# Side-chain swaps in a nanobody against a bacterial aspartate racemase

The starting design was a 115-residue nanobody that sat against loops and a helix end on a bacterial aspartate racemase. Every structure and binding outcome here was computed rather than measured.

Target sequence: MAEAAAPKRRPLVGIIGGMGPEATVDLMRRIILATPARDDADHIHVLADNNPAVPSRIKALIEKTGPSPLPELVRMAKGLASSGATMLAMPCNTAHYYAGDIAAAVTIPLLDMIVLTADRVAKMVPPKATIGMLASTAAIDIGLYERALRGHGLEINTPDRQGDVMAIIRAVKAGDTGTAQREDLSDIADELMQAGADIVLVACTELSILTDSITKTVPVVDALTVLAEEIVARTRA

Starting nanobody: QLQLVESGGGLVQAGGSMRLSCAASRNVILIYLGWHRQAPGKQRELVAKIIDGAAFYADSVKGRFTISRDNTKNTVYLQMNSLKVEDTAVYYCAAFSLEDRQFYWGQGTQVTVSS

The predicted pose of the binder on its target:
């Protein structure tokens, strides 16, 4: 690949994507929406490796039956860096299990959505606040957000209706983003708040599609929005 | 920028009552209204909150404190009855602004309960 331009070149965001492909597009859209721009040139230069062939994170981490996605994630990170990326972002919560190994393979920073989201939440809420988690069961079991939030002294609640959260996620994957799914998610968010949560954290890209159905009734942080906003803040510095 | 201004604090004898008020500086939609307190040497803790019309209370104040809201004045109140020395703290108003998507905090008002 061609060598990177002089040290003062404009920021270029490399997206380690395809996990899933729609989440990658969604991150790009959120970056655009978060950018105060009057013309095309005000927008952020993005290179996206939208690679749906990355081995399943669920099969590797949860089921323990599939090959590690790590070699492909590293290849993608190196490719984006060689193409001139000045920072990396990864719109997949589960893939952050590998974030340390990916970051070690390149010399440009990887923006860790888990850490950034936990930091944002910690600055927003009182000490020892309770965070209501809306995430896949796999993401909860991996414990990345739990570890990051407890590192800030925050408490975590998961829904009694976690099975229904999974049903919503499956419905969204099948293309159903309609009223029934939105009402169910809103009810579950309300139940988290009534059980003592101070804020709801949406940490699943399928659920991120539905976040606007709950932002009008409860305090909400969406991890993908945090990542997009952090990208914009760092590229405008 | 939204400001929350607390009032109504002061000195009260144990067993007494006091009412705190918190007014928002702008007419905005607030979807979390709450009172927190911080006693000397302790961390700030939740006292009471209103979310979507439902009130929630810390165990230590249930039955003694009542949180309420006046939507026409964009004001939240904390009625504190049967006050104890342990209730001595700086009381902070908190609200979540739907428009700004963030929490705001007041500067606090001192409540001192003497024996």
């Amino acid at each position: 690949m061609a060598e990177a331009a002089a040290p003062k070149r404009r920021p270029l965001v490399g997206i380690i994507g395809g996990m899933g492909p729609e989440a990658t597009v969604d991150l790009m859209r959120r970056i655009i929406l978060a950018t105060p721009a009057r013309d095309d040139a005000d927008h952020i230069h993005v290179l996206a490796d939208n690679n749906p062939a990355v081995p399943s994170r669920i099969k590797a981490l949860i089921e323990k039956t599939g090959p590690s996605p790590l070699p492909e994630l590293v290849r993608m990170a190196k490719g984006l860096a060689s193409s001139g990326a000045t920072m990396l972002a990864m719109p997949c919560n589960t893939a952050h299990y590998y974030a340390g190994d990916i970051a070690a393979a390149v010399t440009i920073p990887l923006l860790d959505m888990i850490v950034l989201t936990a930091d944002r939440v910690a600055k927003m809420v009182p000490p020892k606040a309770t965070i209501g988690m809306l995430a896949s069961t796999a993401a909860i079991d991996i414990g990345l957000y739990e570890r990051a939030l407890r590192g800030h002294g925050l408490e975590i609640n998961t829904p009694d209706r976690q099975g229904d959260v999974m049903a919503i996620i499956r419905a969204v994957k099948a293309g159903d983003t309609g009223t029934a799914q939105r009402e169910d998610l809103s009810d579950i968010a309300d139940e988290l708040m009534q059980a003592g949560a101070d804020i709801v954290l949406v940490a699943c890209t399928e659920l991120s599609i539905l976040t606007d159905s709950i932002t009008k009734t409860v305090p909400v942080v969406d991890a993908l929005t945090v990542l997009a906003e952090e990208i914009v803040a760092r590229t405008r510095a | 920028q939204l400001q929350l201004v607390e009032s109504g604090g002061g000195l009260v004898q144990a067993g007494g009552s006091m009412r705190l008020s918190c007014a928002a500086s702008r007419n905005v939609i607030l979807i979390y209204l709450g009172w927190h307190r911080q006693a000397p040497g302790k961390q700030r803790e939740l006292v009471a909150k209103i979310i979507d019309g439902a009130a929630f209370y810390a165990d230590s104040v249930k039955g003694r404190f009542t949180i309420s809201r006046d939507n026409t004045k964009n004001t939240v109140y904390l009625q504190m009855n049967s006050l104890k020395v342990e209730d001595t703290a700086v009381y902070y108003c908190a609200a979540f602004s739907l428009e700004d998507r963030q929490f705001y905090w007041g500067q606090g008002t001192q409540v001192t309960v003497s024996s």

Numbering runs sequentially along each chain, without an antibody scheme, so residues up to 115 below are the binder's and higher numbers are the target's.

In CDR1, Ile31 lay against the target's Val218 and Pro219, and Tyr32 against Asp198. In CDR2, Lys49 formed a salt bridge with Asp198 and a hydrogen bond to the Gly196 backbone. Ile51 touched Met193, Phe56 covered Met193 and Gln194, and Asp52 sat near the similarly charged Asp190. In CDR3, Phe96 met Pro219, Leu98 met Lys216, and Phe103 met Val125. Framework residues His36 and Trp105 rested on Pro126.

Each variant was built on, and compared with, the best design so far, called the reference.

## 1. Phenylalanine 103 to glycine

Swapping phenylalanine 103 to glycine sharply reduced predicted target engagement. The CDR3 ring had rested on the target's Val125, and without it the nanobody could not be placed reliably. Glycine removes a hydrophobic surface and loosens the backbone, and either could have mattered. The start remained the reference.

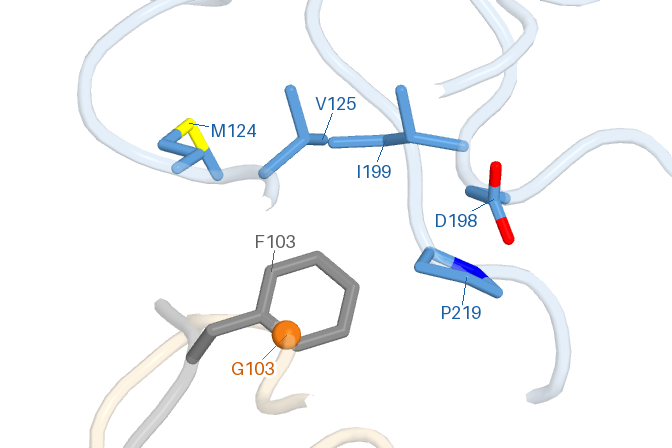
Phenylalanine 103 (gray) to glycine (orange), with target residues Met124, Val125, Asp198 and Pro219 in blue. The close-ups each come from a single predicted structure, whose polar contacts are dashed; the discussion ignores those that don't recur across predictions.

## 2. Tyrosine 32 to leucine

With tyrosine 32 changed to leucine, predicted binding appeared enhanced. Leu32 kept the contact with the target's Asp198 and added Met193, a suitable partner for an aliphatic side chain. Elsewhere, Leu98 gained Thr217 and Val218, Phe103 gained Pro126, and Phe56 lost Gln194. Asp52 was also no longer close to Asp190. The smaller residue may have let the whole nanobody settle differently. This became the reference.

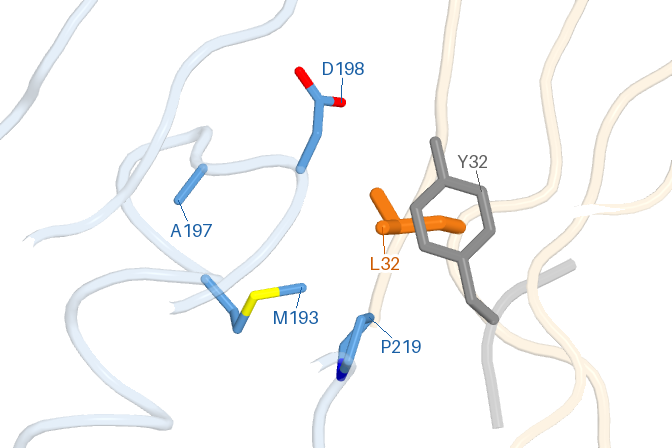
Tyrosine 32 to leucine, with target residues Met193, Ala197, Asp198 and Pro219.

## 3. Isoleucine 31 to leucine

When isoleucine 31 was swapped to leucine, binding was predicted to drop steeply. This CDR1 position kept the target's Val218 but traded Pro219 for Lys216 and Thr217. Leu32 and Ile51 both lost Met193, and Leu98 lost Thr217. Moving the side-chain branch apparently disturbed the packing more than a new Lys49 hydrogen bond to the Ala197 backbone and a restored contact between Phe56 and Gln194 could repay. Ile31 stayed.

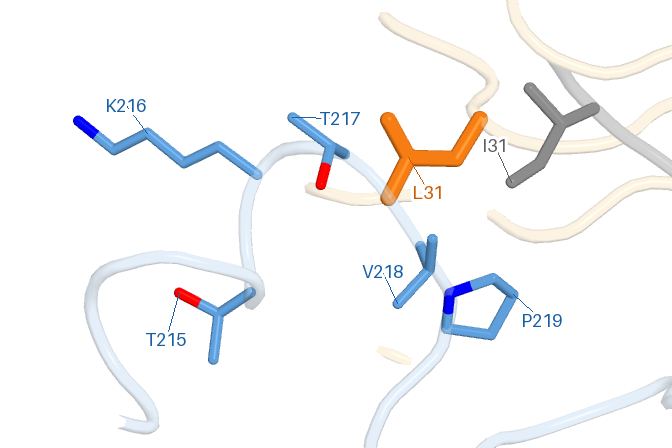
Isoleucine 31 to leucine, beside target residues Thr215 through Pro219.

## 4. Aspartate 52 to serine

Changing aspartate 52 to serine reduced modelled engagement relative to the reference. Both side chains only grazed the target's Gln194, and Phe56 regained its contact with that residue. These contacts do not explain the decline, though Asp52 was already clear of Asp190, so there was probably little repulsion to relieve. The reference was unchanged.

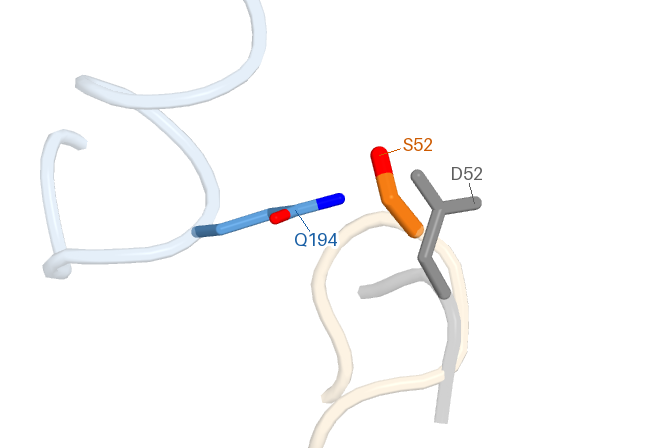
Aspartate 52 to serine, with target residue Gln194.

## 5. Phenylalanine 103 to asparagine

With phenylalanine 103 swapped to asparagine, predicted binding appeared greatly diminished. The ring had covered the target's Val125 and Pro126, and the variant gave no trustworthy bound arrangement. A short polar amide is a poor match for those nonpolar residues. Alongside the glycine result, this suggested that losing the ring mattered beyond any added flexibility. Phe103 was kept.

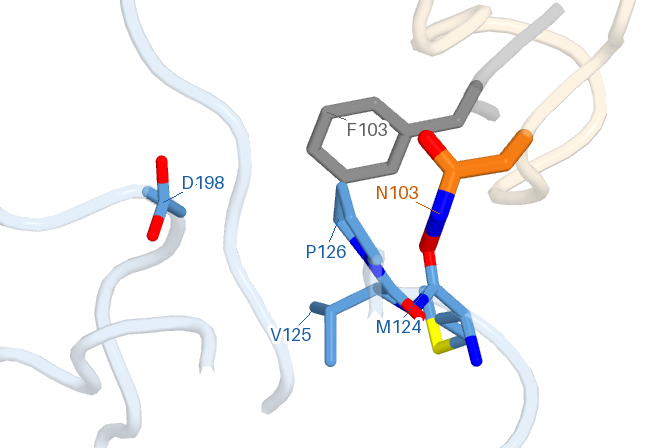
Phenylalanine 103 to asparagine, with target residues Met124, Val125, Pro126 and Asp198.

## 6. Leucine 32 to valine and aspartate 52 to serine

When leucine 32 to valine and aspartate 52 to serine were applied together, predicted binding went up. Val32 kept the target's Asp198 and exchanged Met193 for Pro219, while Ser52 still only brushed Gln194. Ile51 gained Gly196, and Trp105 gained Pro127.

Serine alone had been unfavorable in variant 4, which differed from this one only at position 32. That points to valine as the helpful swap, at least alongside Ser52, perhaps because its compact shape fitted against the proline. Both swaps entered the reference.

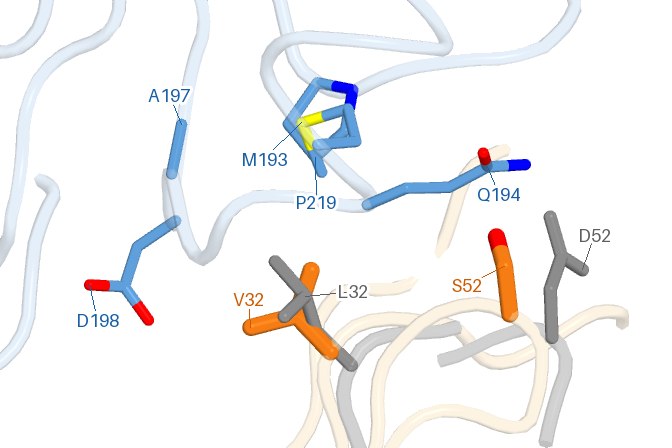
Leucine 32 to valine and aspartate 52 to serine, with target residues Met193, Gln194, Asp198 and Pro219.

## 7. Arginine 101 to threonine

The effect of swapping arginine 101 to threonine was a large fall in computed engagement. This CDR3 arginine had leaned on the target's Thr215, whereas threonine made only glancing contact with Met124. Lost reach is a plausible cause, although lost charge could also have contributed. Arg101 stayed.

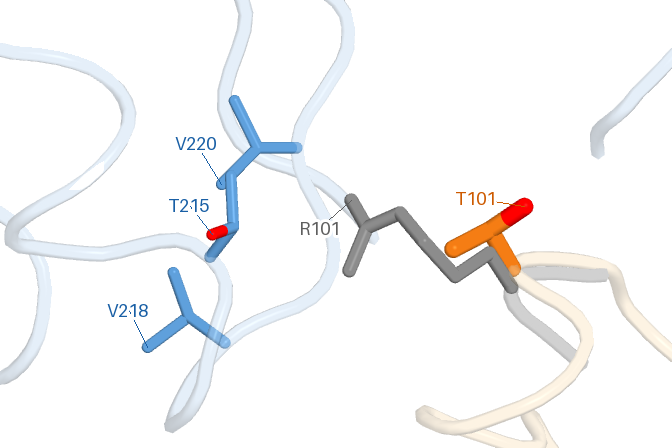
Arginine 101 to threonine, with target residues Thr215, Val218 and Val220.

## 8. Lysine 49 to tyrosine

With lysine 49 changed to tyrosine, modelled binding appeared far weaker. Lysine had lain against the target's Asp198, paired with its charge and donated a hydrogen bond to the Gly196 backbone. A bulky neutral ring cannot reproduce that combination, which may be why no convincing complex emerged. Lys49 was retained.

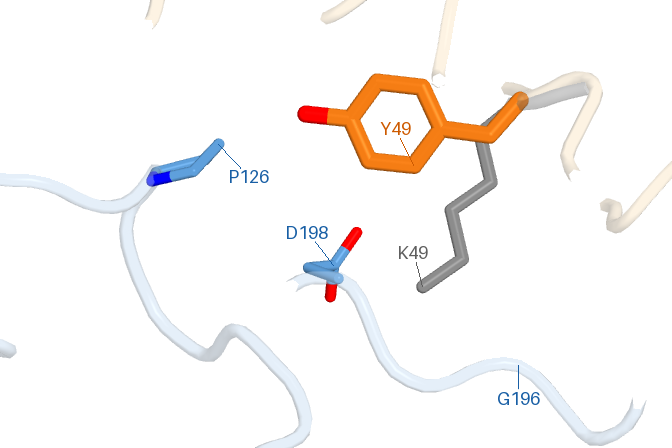
Lysine 49 to tyrosine, overlaid on the reference pose, with target residues Pro126, Gly196 and Asp198.

## 9. Isoleucine 51 to glutamine

When isoleucine 51 was swapped to glutamine, expected binding went down sharply. Isoleucine had touched the target's Met193 and Gly196. Glutamine kept Met193 and formed hydrogen bonds to the backbones of Met193 and Ala197, but it lost Gly196, and Lys49 no longer packed against Asp198. The longer side chain may have unsettled the lysine, at a cost the extra hydrogen bonds did not cover. The swap was dropped.

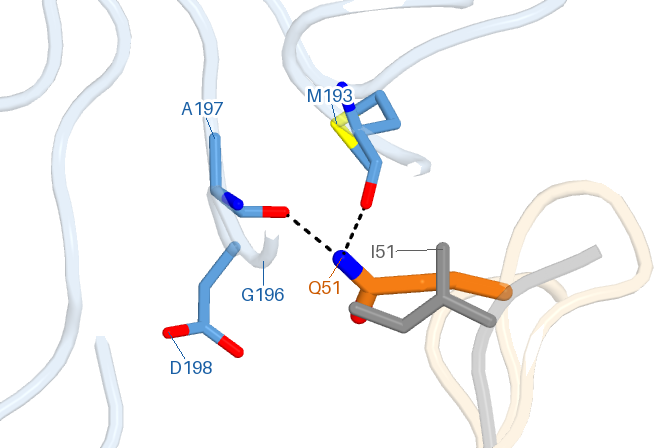
Isoleucine 51 to glutamine, with target residues Met193, Gly196, Ala197 and Asp198.

## 10. Serine 52 to aspartate and phenylalanine 103 to lysine

Together, serine 52 to aspartate and phenylalanine 103 to lysine greatly reduced predicted engagement. Ser52 had scarcely reached the target's Gln194, while Phe103 had covered Val125 and Pro126. The variant had no dependable placement. Losing the ring would fit the earlier results at 103, but neither swap was tested alone in this reference. Neither was kept.

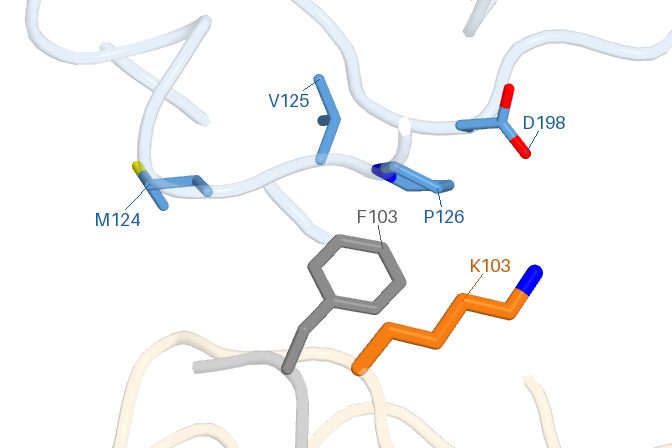
Phenylalanine 103 to lysine, with target residues Met124, Val125, Pro126 and Asp198.

## 11. Lysine 49 to histidine and arginine 101 to phenylalanine

In the presence of lysine 49 to histidine and arginine 101 to phenylalanine, predicted binding appeared much diminished. The original residues had engaged the target's Gly196 and Asp198, and Thr215, respectively, and the new complex was too uncertain to read. Histidine is shorter than lysine and mostly neutral, so the salt bridge was probably lost, but the damage could not be assigned to either swap. The reference stood.

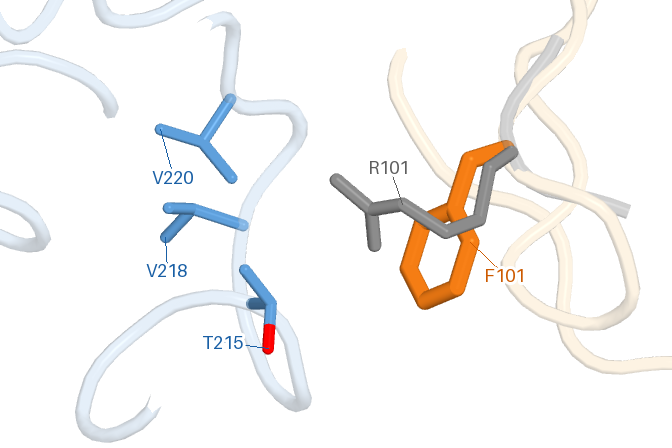
Arginine 101 to phenylalanine, overlaid on the reference pose, with target residues Thr215, Val218 and Val220.

## 12. Phenylalanine 56 to threonine and arginine 101 to glutamate

When phenylalanine 56 to threonine was combined with arginine 101 to glutamate, computed binding fell steeply. In the reference, Phe56 lay over the target's Ala195 and Gly196, and Arg101 met Thr215. The variant's orientation was unresolved. The missing ring, the reversed charge or both could have been responsible, and both swaps were discarded.

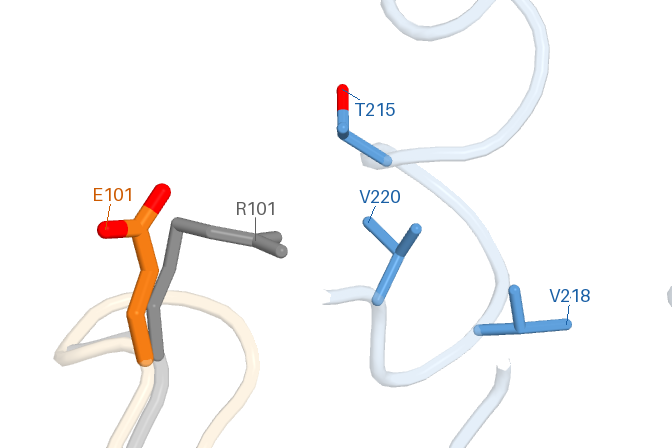
Arginine 101 to glutamate, overlaid on the reference pose, with target residues Thr215, Val218 and Val220.

## 13. Isoleucine 51 to threonine

Swapping isoleucine 51 to threonine improved predicted engagement. Packing against the target's Met193 and Gly196 gave way to a hydrogen bond with the Met193 backbone, and neighboring Ser52 settled against Met193 and Gln194. Glutamine had also bonded to that backbone, so the bond alone was an unlikely explanation. Threonine probably supplied it while being small enough to let CDR2 approach closely. This became the reference.

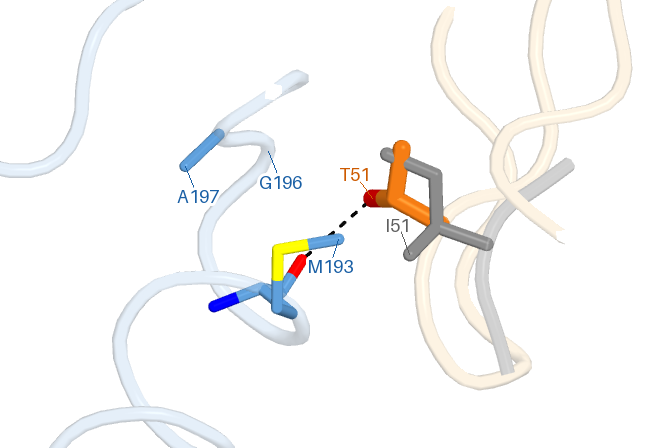
Isoleucine 51 to threonine, with target residues Met193, Gly196 and Ala197.

## 14. Phenylalanine 96 to valine

With phenylalanine 96 changed to valine, modelled binding appeared severely weakened. The CDR3 ring had rested on the target's Pro219, and no reliable binding mode was found without it. Aromatic faces pack well against proline, and valine was probably too short to substitute. Phe96 stayed.

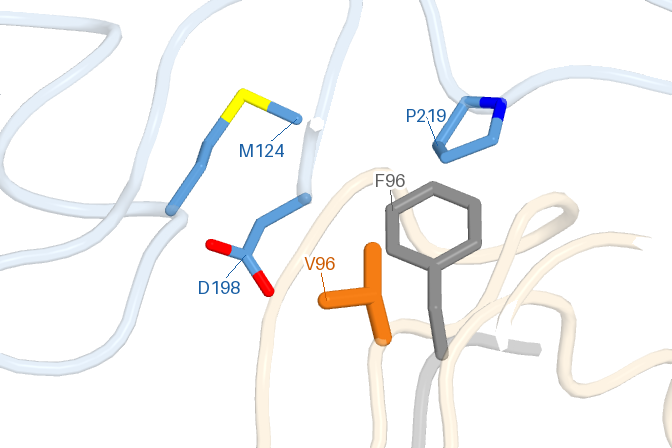
Phenylalanine 96 to valine, with target residues Met124, Asp198 and Pro219.

## What the predictions favored

Variant 13 was the best overall, with a confidently modelled interface and far better predicted binding than the start. It carried tyrosine 32 to valine, isoleucine 51 to threonine and aspartate 52 to serine. In the final model, Ser52 hydrogen-bonded to the target's Asp190, which had initially faced a like charge.

Final nanobody: QLQLVESGGGLVQAGGSMRLSCAASRNVILIVLGWHRQAPGKQRELVAKITSGAAFYADSVKGRFTISRDNTKNTVYLQMNSLKVEDTAVYYCAAFSLEDRQFYWGQGTQVTVSS

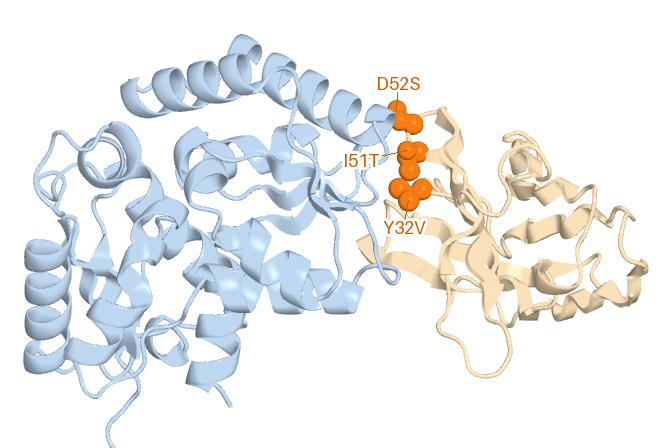
The final complex, with the target pale blue, the binder pale orange and side chains that differ from the start as orange spheres.

The predictions favored hydrophobic cover for two target patches: Ile31, Phe96 and Leu98 along Lys216 to Pro219, and Phe103, His36 and Trp105 along Val125 to Pro127. Of these, His36, Leu98 and Trp105 were never varied. The models also favored a long, positive Lys49 against Asp198, a compact aliphatic residue at 32 and a small hydroxyl-bearing one at 51. Serine at 52 was favored only in combination with Val32.

The swaps to avoid were those that removed the rings at 96 or 103, replaced Lys49 or Arg101, moved the branch at 31, or put a long polar side chain at 51, even one that added hydrogen bonds.